# Side-chain swaps in a minibinder against an M15 family metallopeptidase

The target is an M15 family metallopeptidase from *Methylocystis*.

Target sequence: MRVPYLDFDGKTQIGALIVAKSAARAVAAAFQEIYDSRKFRIYRMSLIDDFGGDDARSMAANNTSAFNCRTTDRGAMSRHAYGMAVDINPVQNPYREGNLTEPEAGRAYDEPSERRSDIVGIIVDGDVVTRAFARQGWRWGGRWKRSIDYQHFSNDGH

Starting binder: MRVVGYEIIDETTLRLIFENGEKVELEVPSWRLVDGQKFSGPASFRHRIITNAERQQDRPSRRP

Co-folded model of the target and the binder:
């Protein structure tokens, strides 16, 4: 699917995502609401295929993505492998678990004191991004307890 | 669990088949407009999906 976004320079771009067929309407509606607000900027939205399917390379490029056929270190399939998850601006919205931060550049944004709402591309609870996905019944990984995935939205909260 | 196959359903629909028999249908961009070039067919897309899945399963991530 193709969706509009406002880039970090404030220019309108067309992004590309692969999602589950059953999720396509909800994801399109969420990104349309975000774009129409003009309040949130996305750095890049290319298919994971441009990065050889490599999640780490995609995150390091600050790529907004959805489908990626990958597993977790717990042996389960990622929700991204079902097309049921979206990652937004991984650098400003890193994954963290203990001392681990992904991508590495995300260390600038991995503490609560570093996550001010006026930072370009940062997702905070109650903003247009979290509200747009919540309106579609999707859950934000930034509310997780043991690990925190600030970039991650999924239809089932995993 | 690994992707073991896929089917082209229509111009915008790709079905994945997992080793446990589970299936998911994906909404894909038109394959005729990738990088200003039309894709020649589903075989190159299938190969890339399977290759990427195998590579990622050899290097699991802590991220969901």

All structures and effects described here come from computation, not experiment.

## 1. A53R+S61R

Judged against the starting binder, A53R+S61R confers greatly diminished predicted binding. The binder's helix residue A53 rests against target C69, and its tail residue S61 pairs backbones with target D73. Two long, charged side chains may crowd these sites, but the mutant cannot be placed reliably. The starting binder remains the working design.

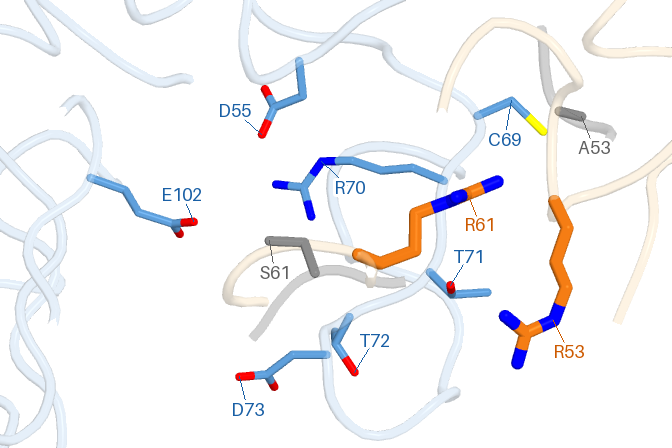
A53R+S61R near target C69, R70 and D73, with old side chains gray, new ones orange and target residues blue. These views use one predicted model apiece and draw its polar contacts as dashes; a bond that most other predictions lack is treated as absent in the text.

## 2. L26K

L26K is predicted to be a strongly affinity-reducing swap. L26, on the binder's third strand, lies against target I18 and F67. The mutant has no dependable pose, plausibly because lysine brings a charge onto this hydrophobic patch.

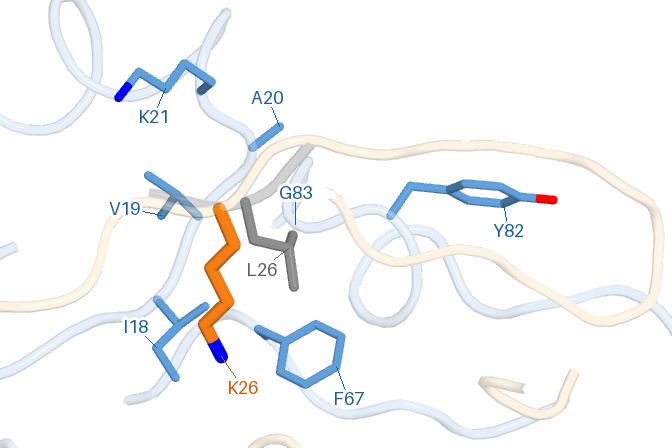
L26K laid onto the earlier design's pose, near target I18, F67 and Y82.

## 3. D10A+E25S+S61G

For D10A+E25S+S61G, predicted affinity falls relative to the working design. Binder D10 has no stable target contact, while E25 and S61 form backbone hydrogen bonds with target K21 and D73. Serine and glycine could keep such bonds but may loosen the chain. The mutant's placement is uncertain, leaving the cause open.

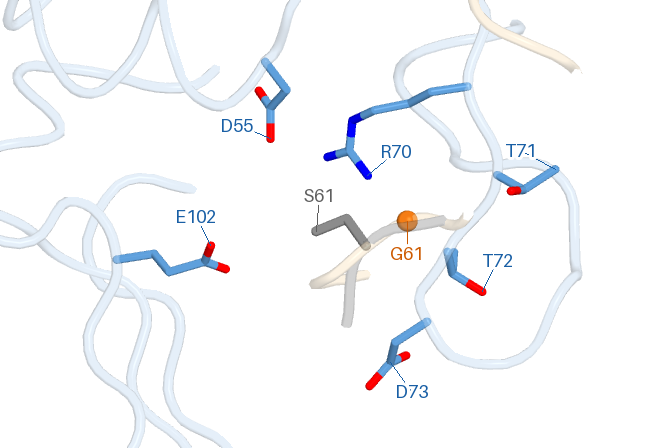
S61G near target R70, T71 and D73.

## 4. F18Y+L26Q+R48E

F18Y+L26Q+R48E is a large loss for modelled binding. In the working design, F18 touches target Y82, L26 covers the hydrophobic patch, and R48 forms a salt bridge with target D49. No reliable complex emerges. Polar glutamine on the patch and glutamate facing aspartate are both plausible causes.

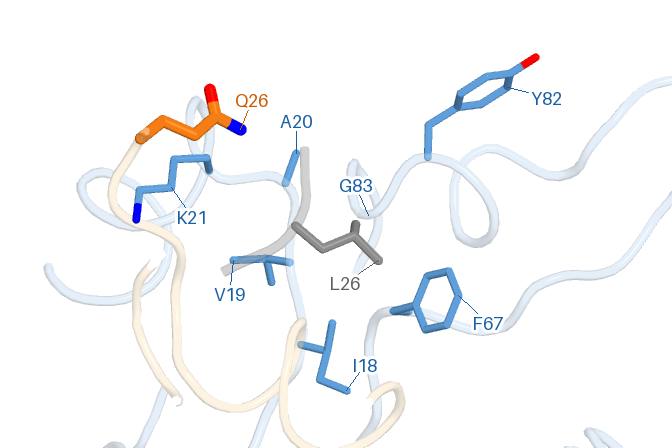
L26Q superimposed on the earlier design's pose, near target I18 and F67.

## 5. E22F

For E22F, computed affinity holds steady. Phenylalanine on the binder's third strand still lies against target Y82 but lacks glutamate's hydrogen bond to it. Binder M1 and V24 also lose contact with target M77 and Y82, respectively. Aromatic packing may offset these losses, but the swap is not kept.

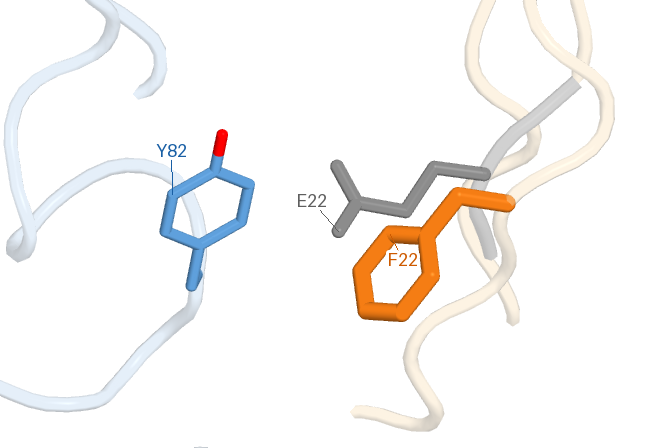
E22F beside target Y82.

## 6. L26I+S61Q

The L26I+S61Q mutant is expected to associate far less readily than the working design. Isoleucine is hydrophobic but branches closer to the backbone than leucine, and so may fit target I18 and F67 poorly. Without a trustworthy pose, disruption of the tail's backbone bond to target D73 is also possible.

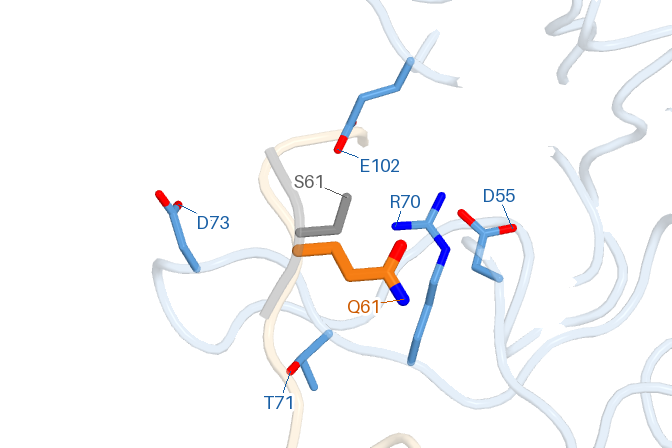
S61Q near target D55, R70 and D73.

## 7. D10Q+F45V+P60M

Compared with the working design, D10Q+F45V+P60M confers diminished predicted binding. Binder D10 and F45 make no persistent target contact here, and P60 only grazes target T71, T72 and D73. The mutant's pose is unresolved, and these sparse contacts do not explain the result.

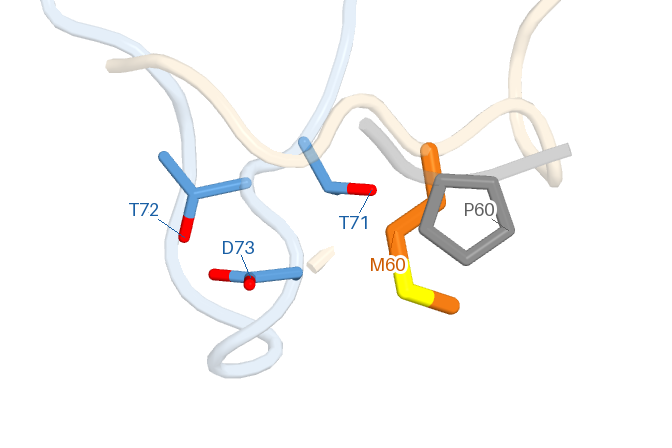
P60M near target T71, T72 and D73.

## 8. L16A+E22I+P29Q

L16A+E22I+P29Q is computed to be an affinity-reducing change. Beforehand, binder L16 meets target F67, E22 bonds to target Y82, and P29 sits against target I18 and L47. Alanine and glutamine probably give up hydrophobic contact, although the mutant cannot be positioned with confidence.

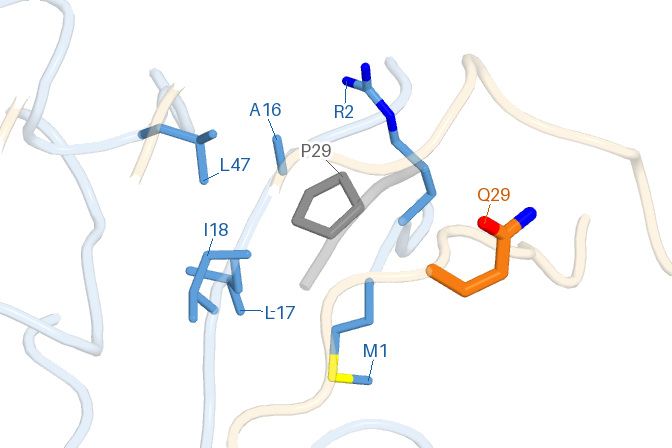
P29Q near target M1, I18 and L47.

## 9. A53L

For A53L, predicted affinity rises. Leucine keeps the helix's contact with target C69 and offers it more nonpolar surface. Binder Q56 gains contact with target N68 and a hydrogen bond to the target C69 backbone, suggesting a better-seated helix. Binder V24 also reaches target A20, while E27 leaves target A24. This mutant becomes the working design.

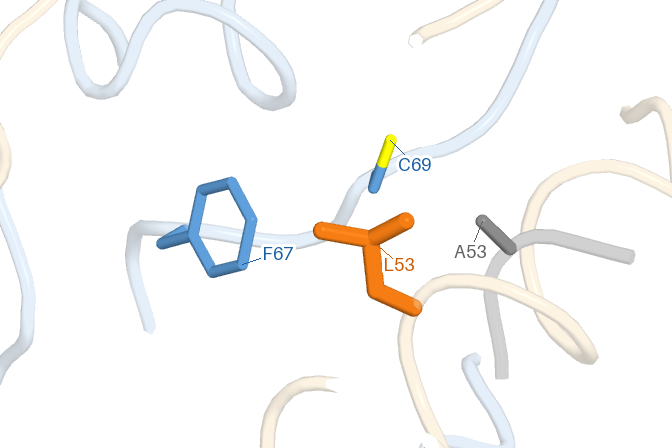
A53L beside target F67 and C69.

## 10. P29I+L33D+Q56N

P29I+L33D+Q56N is a predicted gain for binding. Binder loop position 29 trades packing against target I18 and L47 for a backbone hydrogen bond with target M1, perhaps helped by the backbone NH that proline lacks. Binder D33 loses the backbone bond that L33 makes to target R2. In the helix, the shorter N56 keeps its contacts with target G53 and hydrogen-bonds to N68, but leaves C69.

Elsewhere, binder T12, F45 and R48 gain contacts with target K21, I18 and L47, respectively, while losses include the salt bridge from K38 to target D50. No swap can be credited alone, and all three are carried forward.

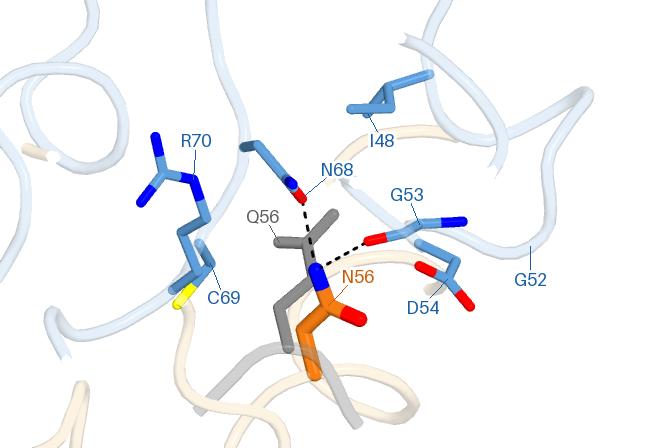
Q56N near target G53, N68 and C69.

## 11. N52Q

For N52Q, modelled affinity declines. Glutamine in the binder's helix still touches target F67 and bonds to the C69 backbone, but loses the hydrogen bond to target N68. Binder M1 also loses its backbone bond with target G75. The extra methylene probably carries the amide out of position.

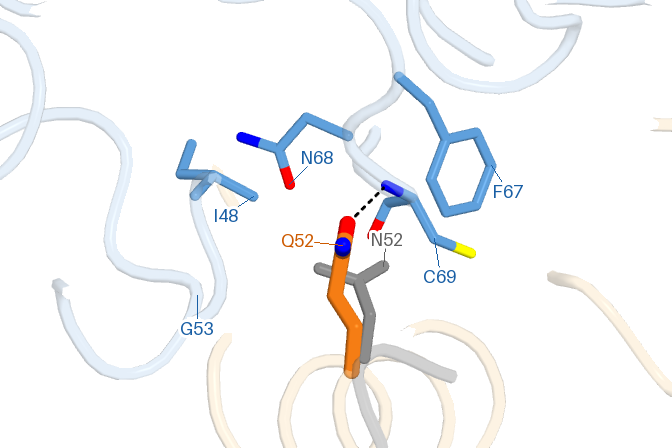
N52Q near target F67, N68 and C69.

## 12. T12Q+R32T+R55L

The T12Q+R32T+R55L mutant is predicted to associate less readily than the working design. In the binder's helix, L55 still touches target G52 but cannot replace arginine's salt bridge and hydrogen bond to target D49. Binder Q12 and T13 both disengage from target K21, while position 32 stays peripheral. The lost polar contacts likely outweigh some new packing elsewhere.

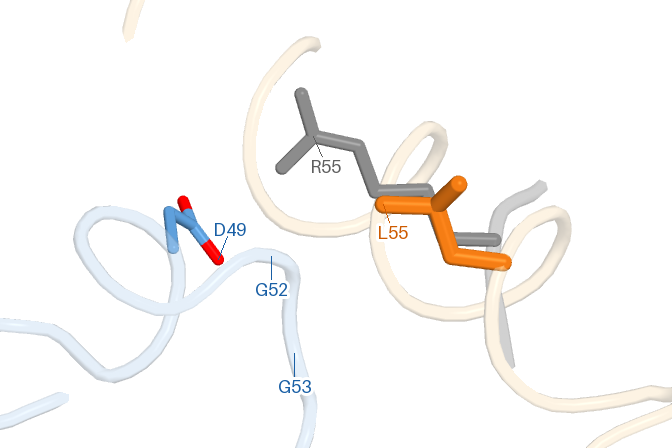
R55L near target D49, G52 and G53.

## 13. R55T+P64N

Against the working design, R55T+P64N confers diminished computed binding. Binder T55 keeps none of arginine's contacts with target D49 and G52. At the binder's C-terminus, N64 exchanges target R70 and W144 for S78 and H158. Binder T12 and T13 also release target K21. Both mutants lacking R55 fare worse, which suggests its salt bridge matters, though neither isolates it.

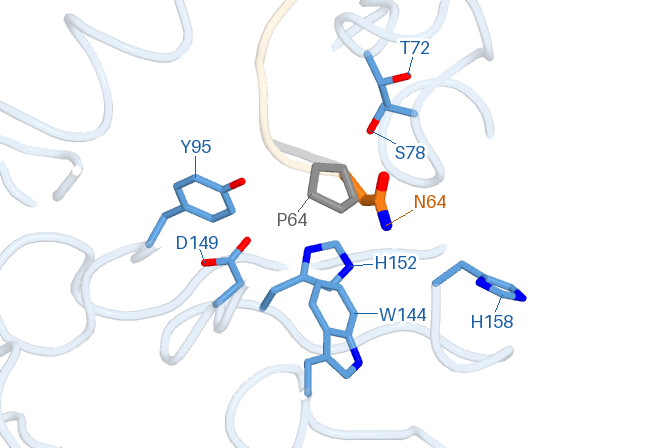
P64N near target S78, W144 and H158.

## 14. I29S+F45N

I29S+F45N is modelled as an affinity-reducing change. In the working design, loop residue F45 now covers target A16, I18 and L47, and I29 pairs backbones with target M1. Neither replacement holds a steady contact, and binder R55 loses its salt bridge to target D49. Small polar side chains seem ill suited to this largely nonpolar surface.

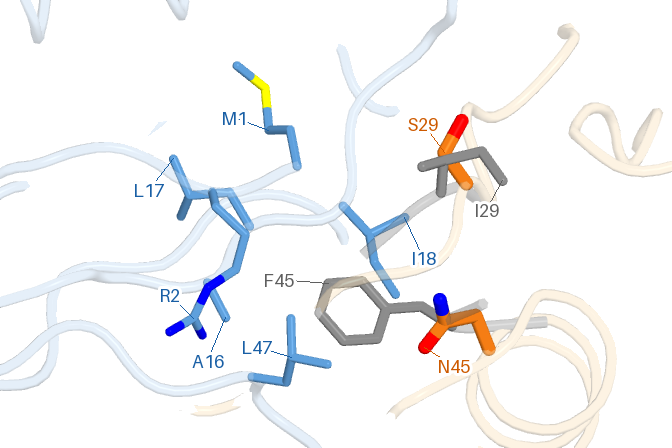
I29S+F45N near target M1, A16, I18 and L47.

## 15. E25R+R59H

For E25R+R59H, predicted affinity falls sharply. Binder E25 pairs backbones with target K21, while R59 in the tail bonds to the target G52 backbone and lies against D54. Arginine near lysine may be repelled, and histidine may be too short, but there is no credible pose to check either idea.

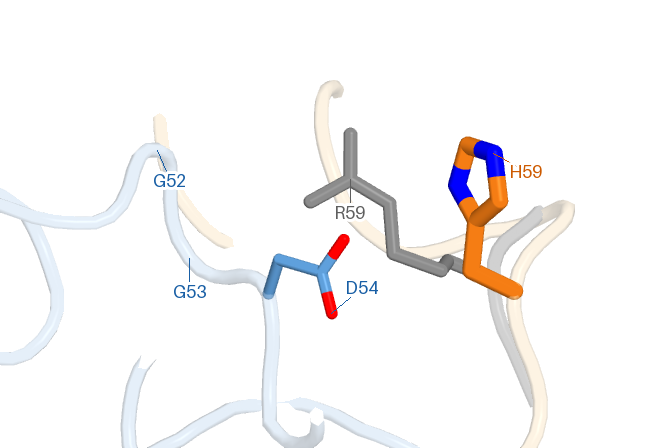
R59H near target G52, G53 and D54.

## 16. L16F+F39I+R59Q

L16F+F39I+R59Q is a large computed loss for binding. The swaps add bulk against target F67, remove a ring from beside target R2 and I14, and withdraw a positive charge near target D54, respectively. Any of these could contribute, and the mutant finds no well-defined position.

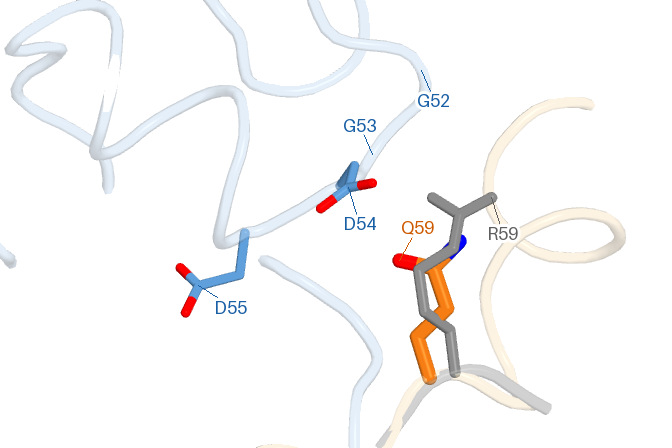
R59Q near target G52, D54 and D55.

## 17. L16Y

For L16Y, predicted affinity declines steeply. Tyrosine on the binder's second strand keeps contact with target F67 and adds a hydrogen bond to the target A81 backbone. However, binder M1 loses its bond to target G75, and the tail rearranges, with S61 trading bonds to target D55 and T71 for one to R70. These contacts do not readily explain so large a drop. The site may need leucine's size and shape, consistent with the mutants carrying alanine or phenylalanine there.

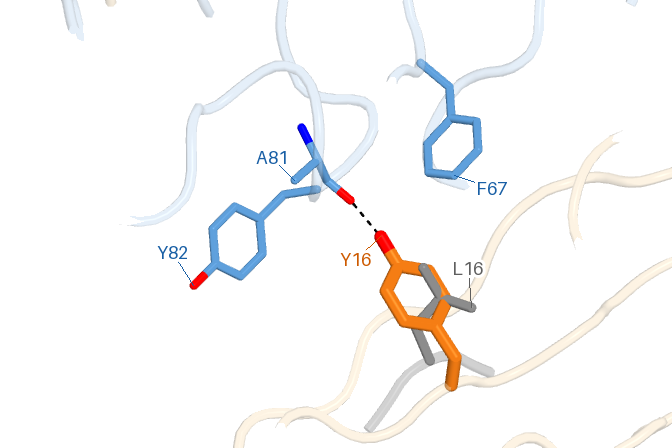
L16Y near target F67, A81 and Y82.

## 18. I8V+E27Y

The I8V+E27Y mutant is predicted to associate more readily than the working design. On the binder's third strand, Y27 keeps the backbone bond to target V19 and the contact with K21, and extends onto target M1 and A24. In the tail, R59, S61 and P64 gain contacts with target G53, R70 and Y95, respectively, while S61 loses its bonds to target D55 and T71. Binder position 8 has no lasting target contact before or after, so the broad aromatic ring is the likelier cause, though it is not tested alone. Both swaps are kept.

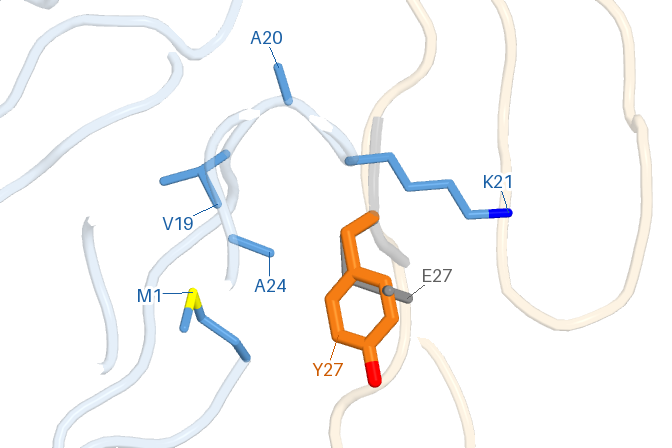
E27Y near target M1, V19, K21 and A24.

## Final design

The best design carries I8V+E27Y+P29I+L33D+A53L+Q56N and is predicted to bind far better than the starting binder.

Final sequence: MRVVGYEVIDETTLRLIFENGEKVELYVISWRDVDGQKFSGPASFRHRIITNLERNQDRPSRRP

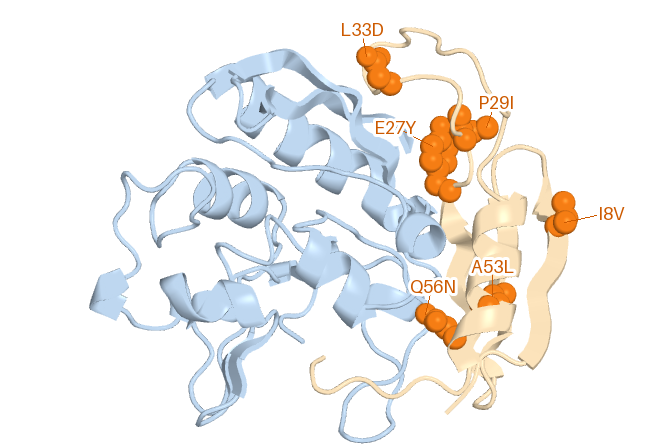
The final complex, with the target pale blue, the binder pale orange and side chains that differ from the start as orange spheres.

## What the target wants from a binder

The predictions favor a binder strand that pairs backbones with target V19 and K21, with leucines at binder positions 16 and 26 over the target's I18/F67 patch. Around this core they favor substantial nonpolar or aromatic binder residues: Y27, I29, F45 and L53, of which only L53 is tested alone.

Polar contacts appear to need the proper reach and charge. The favored binder has asparagines at 52 and 56 for target N68, and arginines at 48 and 55 for target D49. Its tail places R59 by target D54 and the never-varied R63 among target D55, D87 and D149.

The predictions disfavor tyrosine at binder position 16, lysine at 26 and glutamine at 52. Less directly, combined swaps argue against other replacements of L16 or L26, small polar residues at 29 and 45, and removal of the arginines facing the target's acidic surface.